Client: The target is lysozyme from Alphaproteobacteria: MIVSEEGLEFLVEEEGKEYKAYPDPGPSGYPWTIGVGHTGADVYPGLVWTDEQIREALINDAAVAGSIVNGHVTVPLTQSQFDALVSFVFNIGQGIPGQRDGFVWLRSGYHSTMLRKLNAGDYKGAADEFPKWANPPLPGLIRRRAKEREMFLRGIV

The starting nanobody, numbered sequentially like the target, is: EVQLQASGGGLVQAGGSLRLSCAASGSTVSFDIMAWYRQSPGKERELVAKSILGRVSYADSVKGRFTISNDAAKNTVDLQMNSLKPEDTAVYYCNARGFRRPGGEVLREEVWGQGTQVTVSS

In silico complex, binder last:
Amino acid sequence: MIVSEEGLEFLVEEEGKEYKAYPDPGPSGYPWTIGVGHTGADVYPGLVWTDEQIREALINDAAVAGSIVNGHVTVPLTQSQFDALVSFVFNIGQGIPGQRDGFVWLRSGYHSTMLRKLNAGDYKGAADEFPKWANPPLPGLIRRRAKEREMFLRGIV
Amino acid sequence: EVQLQASGGGLVQAGGSLRLSCAASGSTVSFDIMAWYRQSPGKERELVAKSILGRVSYADSVKGRFTISNDAAKNTVDLQMNSLKPEDTAVYYCNARGFRRPGGEVLREEVWGQGTQVTVSS
């Protein structure tokens, strides 16, 4: 599956867009961010992007998130469910055993509860995991997880 | 304060063309998502064309006939309408949305233009 136009619009709305690299508001100042939520070793103070660079990075970053969802989810997804998961993975990442909790991997080395419930066919149980991923519990992050959960449930009557 | 001014509407014969233009005034706010909507009498407003950071999409009813374009430096969004049909008769509205995140909460801005009437005679 590929992220829809609605899914890309949601990413722009939730991540915002900036032409100039800016630091994380936390105490470390990392990671530095540019464009639509893009981080990485290619982002440094004073970096400026064009609209074309921002668009290209967004499409590539969304595709990476989409490939992680496609590679680990073994049950059928609606487009709205896929887009919600892409937004989640875009923001949280897939995780790294021993280091970082994410959509696929917890620090413990287990799969996330969201992924385990989803692959067991428990779509509603998976949806209820979104709110647990608002750390720190910033109002904007809480609202984003709620919007992602709502988008995920849109296909479930 | 930013305002959108839509222009270019009018009366045209079927098969003709019009170019709608929507210009921002006031601030230098950049817009990330721009769209044209239309509303016929007694019907709900419908999306006609959208640009998300330059990626364009169209309603099925206008594909191949309409083209959305934007100039971020001038804060304009245009709708070129070709091969017009009587069913394209509507009030056309432009919409622009910007999302800034300079290290904190996303600052969301949305602006609507006033409608411009397009009438296509048979």

Consultant: Every structure and outcome here comes from a computer prediction, with nothing measured in a lab.

Client: What does I52→L/S57→T/G104→Y do to the binder?

Consultant: The modelled interface improves greatly, making this the incumbent. In CDR2, L52 packs against the target's L8 and E9, where isoleucine met E5 and E9, and T57 replaces a hydrogen bond to E5 with packing. In CDR3, G104 had no lasting contact, whereas tyrosine rests on the target's P25 and L138 and hydrogen-bonds to the G26 backbone. Covering that nonpolar patch plausibly helps, though this step cannot divide the credit.

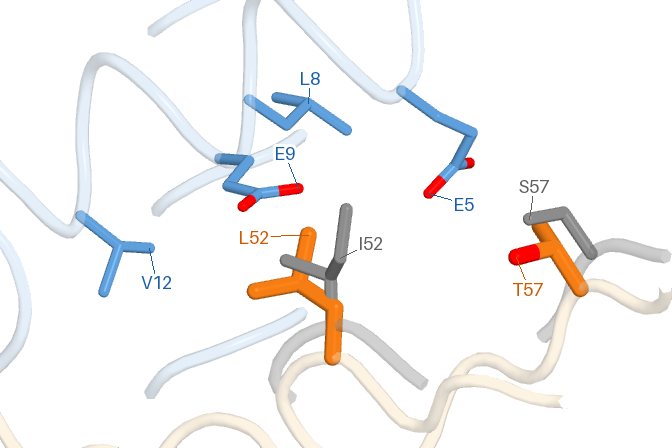
I52→L/S57→T beside the target's E5, L8, E9 and V12, with old side chains gray, new ones orange and target residues blue. Dashes in these pictures mark polar contacts in a single prediction; a bond that most other predictions lack is treated as absent in the text.

Client: What about V29→E in CDR1?

Consultant: It is predicted to diminish binding, so the incumbent stays. Valine made no consistent contact, and glutamate only grazes the target's K17 and Y19, forming no salt bridge. The binder's Y104 also loses its hydrogen bond to G26. The added charge seems to find no useful partner.

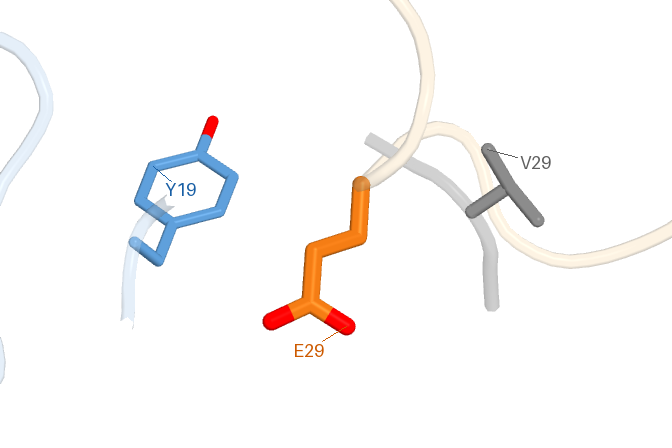
V29→E with the target's Y19.

Client: How does L52→K/G103→R/Y104→F fare?

Consultant: That variant is far less likely to bind, by the model, and has no reliable placement on the target. Lysine puts a charge where leucine met the target's L8, arginine adds bulk where glycine skimmed P25, and phenylalanine lacks the hydroxyl of the binder's Y104. Any of these could be responsible.

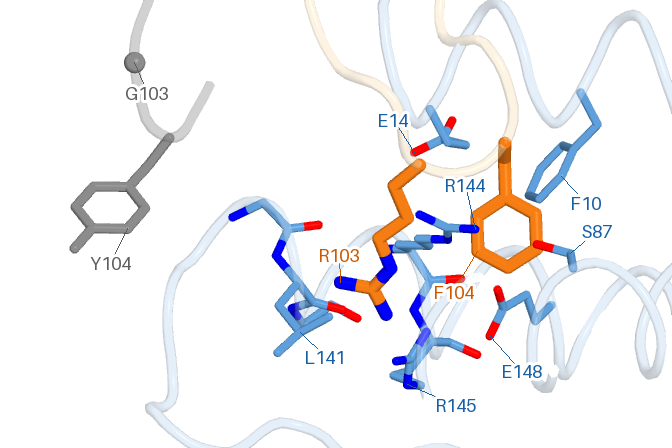
G103→R/Y104→F laid onto the earlier design's pose, with target residues including E14, G140, L141 and R144.

Client: And D32→A in CDR1?

Consultant: The modelled interface deteriorates sharply, leaving no trustworthy arrangement of the two proteins. The binder's D32 packs against the target's K17 and forms a salt bridge with it. Alanine is short and uncharged, so losing that pairing is the likely cause.

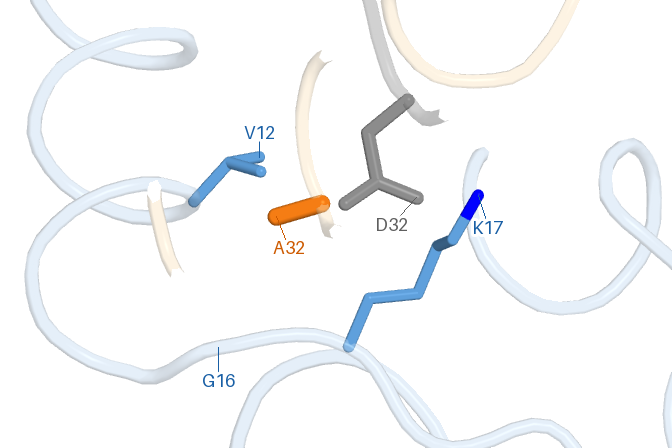
D32→A with the target's V12, G16 and K17.

Client: What happens with P102→R in CDR3?

Consultant: This mutation is predicted to boost binding and joins the incumbent. Proline only brushed the target's E18, and arginine holds no stable contact, so direct interactions don't explain the gain. Elsewhere, the binder's R101 gains packing on E18, its L53 gains a backbone hydrogen bond to the target's R55, and its own R55 no longer sits near that like charge. Removing proline may let the loop settle differently.

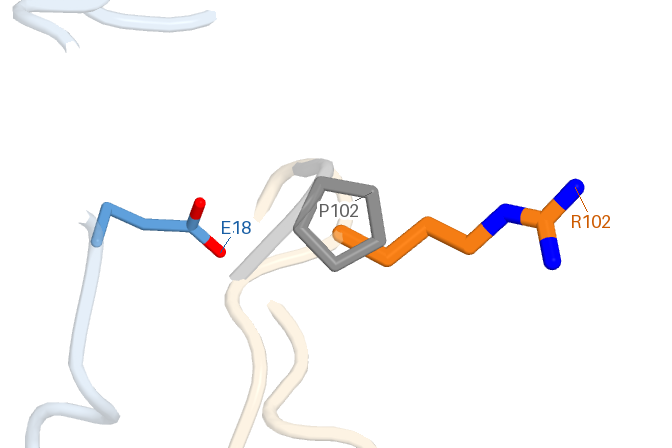
P102→R with the target's E18.

Client: What comes of R55→W/R100→W in the binder?

Consultant: By the model, it is much less likely to bind, and the incumbent stands. W55 gives up arginine's salt bridge with the target's E5 and lies against the target's R55 and I59. W100 removes a positive charge near K17 but hardly meets G16, K17 or E18. The binder's L52, T57 and R101 lose packing on L8, E5 and E18 respectively, suggesting that one or both bulky rings unsettle their neighbors.

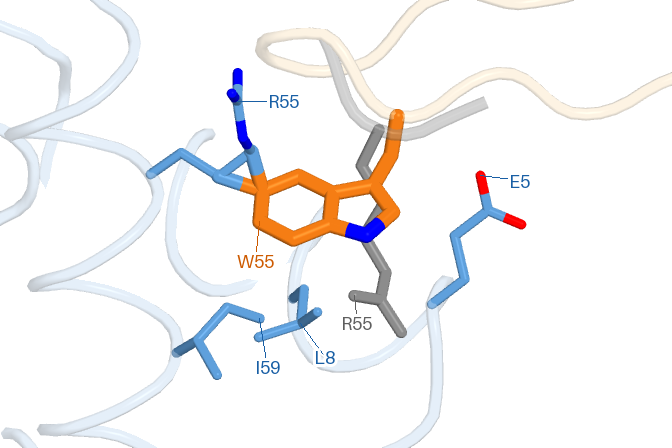
The binder's R55→W with the target's E5, L8, R55 and I59.

Client: How about D32→N/R101→N?

Consultant: The pair is predicted to diminish binding severely, and no dependable pose emerges. N32 keeps roughly aspartate's shape without the charge that pairs with the target's K17. N101 shortens a CDR3 arginine that hydrogen-bonds to the target's E14 and E15 backbone and packs on E18 and Y22. Their separate effects can't be read here.

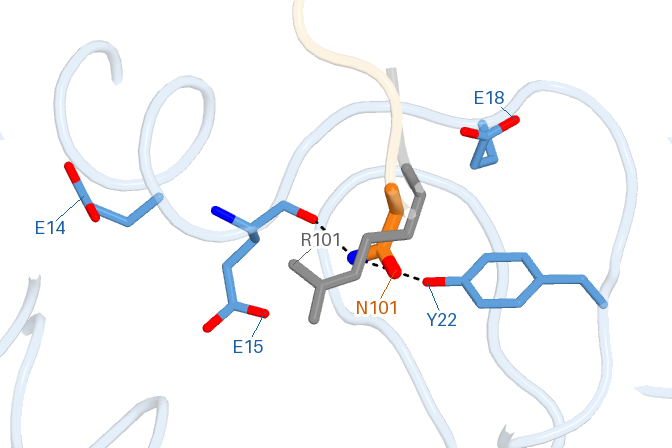
R101→N with the target's E14, E15, E18 and Y22.

Client: And R101→N by itself?

Consultant: The modelled interface deteriorates badly, although a pose survives. Asparagine keeps the contacts with the target's E15, E18 and Y22, and even adds a hydrogen bond to Y22. It loses the bond to the E14 backbone, while the binder's Y104 loses its bond to G26. Arginine's reach and charge probably suit this acidic stretch better.

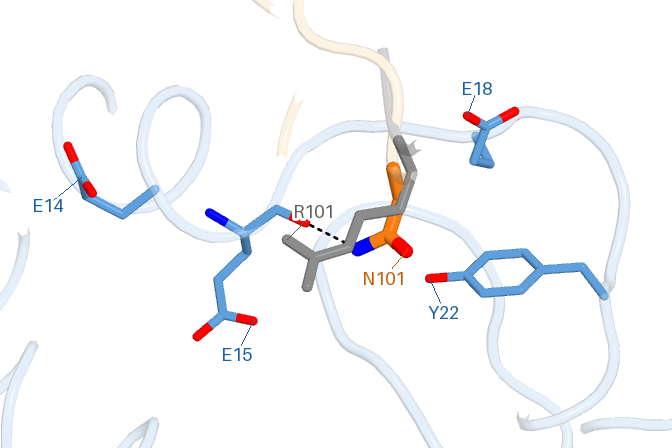
R101→N alone, with the target's E14, E15, E18 and Y22.

Client: What does L52→I/L53→S/R101→N give?

Consultant: A design far less likely to bind, by the model, with no convincing position on the target. In the incumbent, L52 covers the target's L8, E9 and V12, and L53 leans on K17. Isoleucine reshapes the first side chain and serine strips nonpolar surface from the second. Since R101→N is already costly alone, neither CDR2 mutation can be judged.

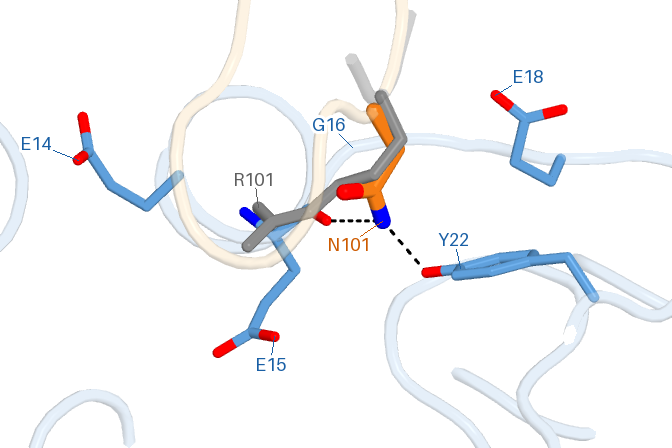
R101→N with the target's E14, E15, G16, E18 and Y22.

Client: What if Y104→G restores the starting residue?

Consultant: That is predicted to diminish binding greatly, so tyrosine stays. Glycine loses both the packing on the target's P25 and L138 and the hydrogen bond to G26. This isolates the tyrosine's value and suggests it supplied at least part of the first step's gain.

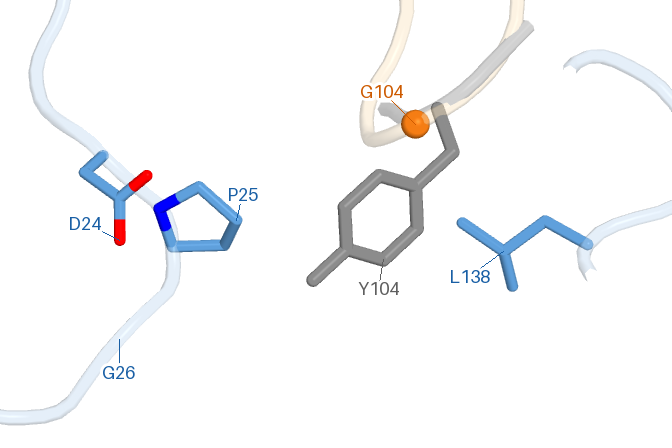
Y104→G with the target's D24, P25, G26 and L138.

Client: How does L53→F/R55→L in CDR2 turn out?

Consultant: The modelled interface improves, and both mutations enter the incumbent. F53 keeps leucine's packing on the target's K17 and its backbone hydrogen bond to the target's R55, while spreading onto V12, D51, I54 and R55. L55 surrenders the salt bridge to E5 and only lightly meets E5, L8 and the target's R55. The ring's broader packing is an appealing explanation, but the two mutations arrive together.

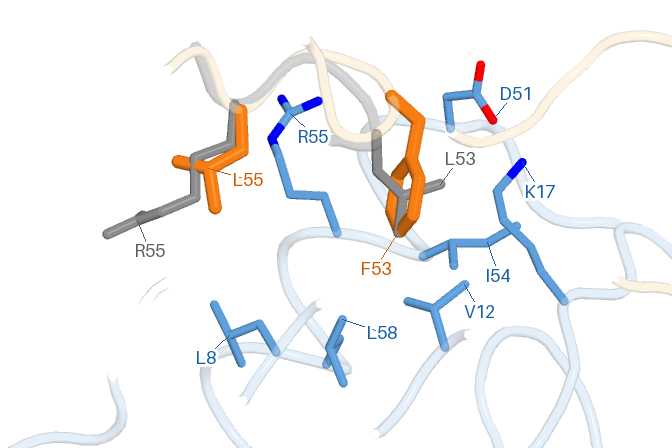
L53→F/R55→L with target residues including L8, V12, K17, D51, I54 and R55.

Client: What about D32→N/F53→L?

Consultant: The modelled interface deteriorates steeply, and the incumbent holds. N32 packs on the target's V12 and K17 but cannot form the salt bridge. L53 retains K17 and the target's R55 while losing V12, D51 and I54. The binder's R100 also drops its hydrogen bond to the K17 backbone, and new contacts from S30 to the target's Y19 don't compensate. Either mutation could account for the decline.

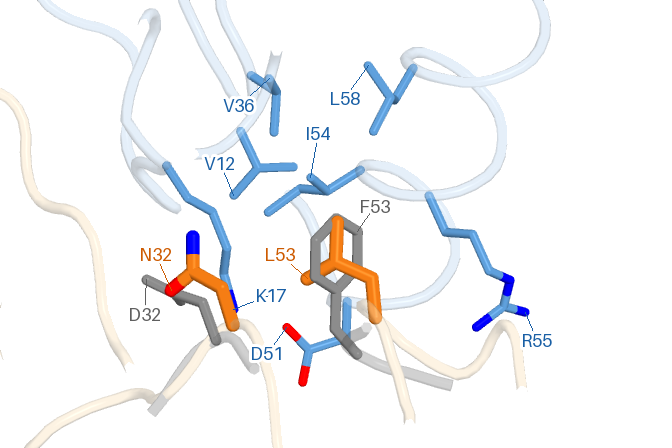
D32→N/F53→L with target residues including V12, K17, D51, I54 and R55.

Client: And S30→N/L52→R?

Consultant: This design is much less likely to bind, by the model. N30 hydrogen-bonds to the target's E18 and packs on Y19, which serine only skimmed. R52 gains a salt bridge with E13 but abandons L8 and V12. Meanwhile, the binder's D32 and K50 lose their salt bridges to K17 and E9, and I33 leaves E9. The new polar contacts apparently come at the expense of the existing network.

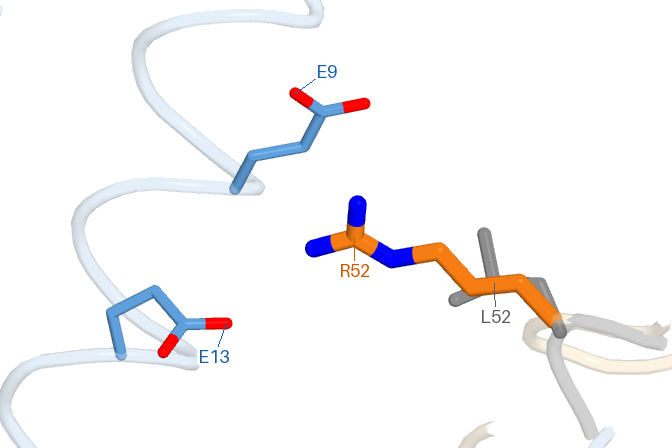
L52→R with the target's E9 and E13, the old binder laid onto the new pose.

Client: What is the effect of L55→V/Y104→F?

Consultant: It is predicted to diminish binding, leaving the incumbent in place. V55 packs on the target's R55, and the binder's F53 loses contact with D51. F104 still covers P25 and L138 and adds packing on G26. Tyrosine shows no hydrogen bond there in this incumbent, so the contacts give no clear reason to blame the missing hydroxyl.

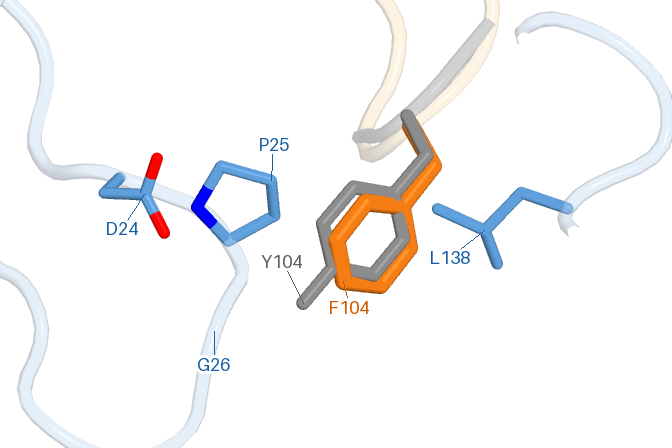
Y104→F with the target's D24, P25, G26 and L138.

Client: How does L55→N do?

Consultant: The modelled interface deteriorates heavily, so leucine remains. N55 gains a hydrogen bond to the target's E5, yet the binder's F53 again loses D51. Leucine touches the target only lightly, so it may help by supporting that nearby ring, though the contacts don't fully explain so large a drop.

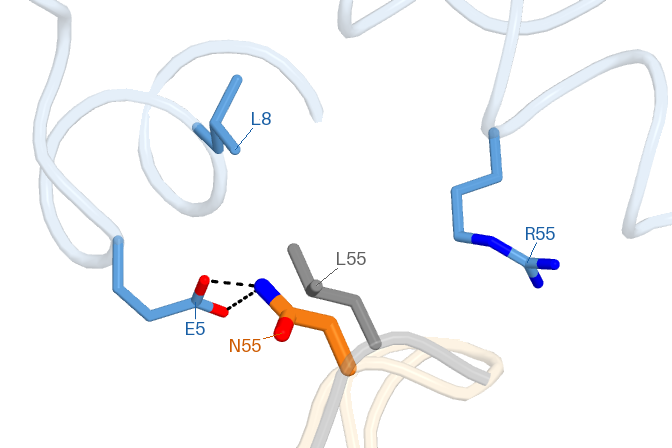
The binder's L55→N with the target's E5, L8 and R55.

Client: Which design is best overall?

Consultant: The incumbent carrying I52→L/L53→F/R55→L/S57→T/P102→R/G104→Y. It has a confidently predicted interface and is far more likely to bind than the start, by the model.

Its sequence is: EVQLQASGGGLVQAGGSLRLSCAASGSTVSFDIMAWYRQSPGKERELVAKSLFGLVTYADSVKGRFTISNDAAKNTVDLQMNSLKPEDTAVYYCNARGFRRRGYEVLREEVWGQGTQVTVSS

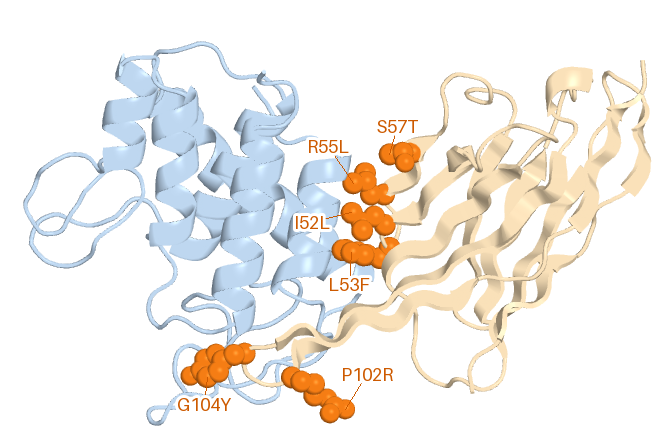
The whole final complex, target pale blue and binder pale orange, with side chains that differ from the start as orange spheres.

Client: What does this target want from a binder?

Consultant: The predictions favor charged anchors combined with nonpolar packing. Single mutations give the firmest support to four binder positions: acidic D32 against the target's K17, long and basic R101 along E15, E18 and Y22, aromatic Y104 over P25 and L138, and leucine rather than asparagine at 55. Arginine also beats proline at 102, apparently indirectly.

With less direct evidence, they favor leucine at 52 against the target's L8, E9 and V12, and phenylalanine at 53 reaching V12, K17 and I54. The binder's K50 and R97 pair with the target's E9, R97 also with E13, and E105 with R143, while F99 packs on V12 and E13, though no step tests those residues.

They disfavor removing the charge at 32, shortening 101, dropping the ring at 104 and adding glutamate at 29. Positive charges at 52 and tryptophans at 55 and 100 also fare poorly, though only in combinations. An extra hydrogen bond or salt bridge does not ensure better predicted binding, especially when established contacts give way.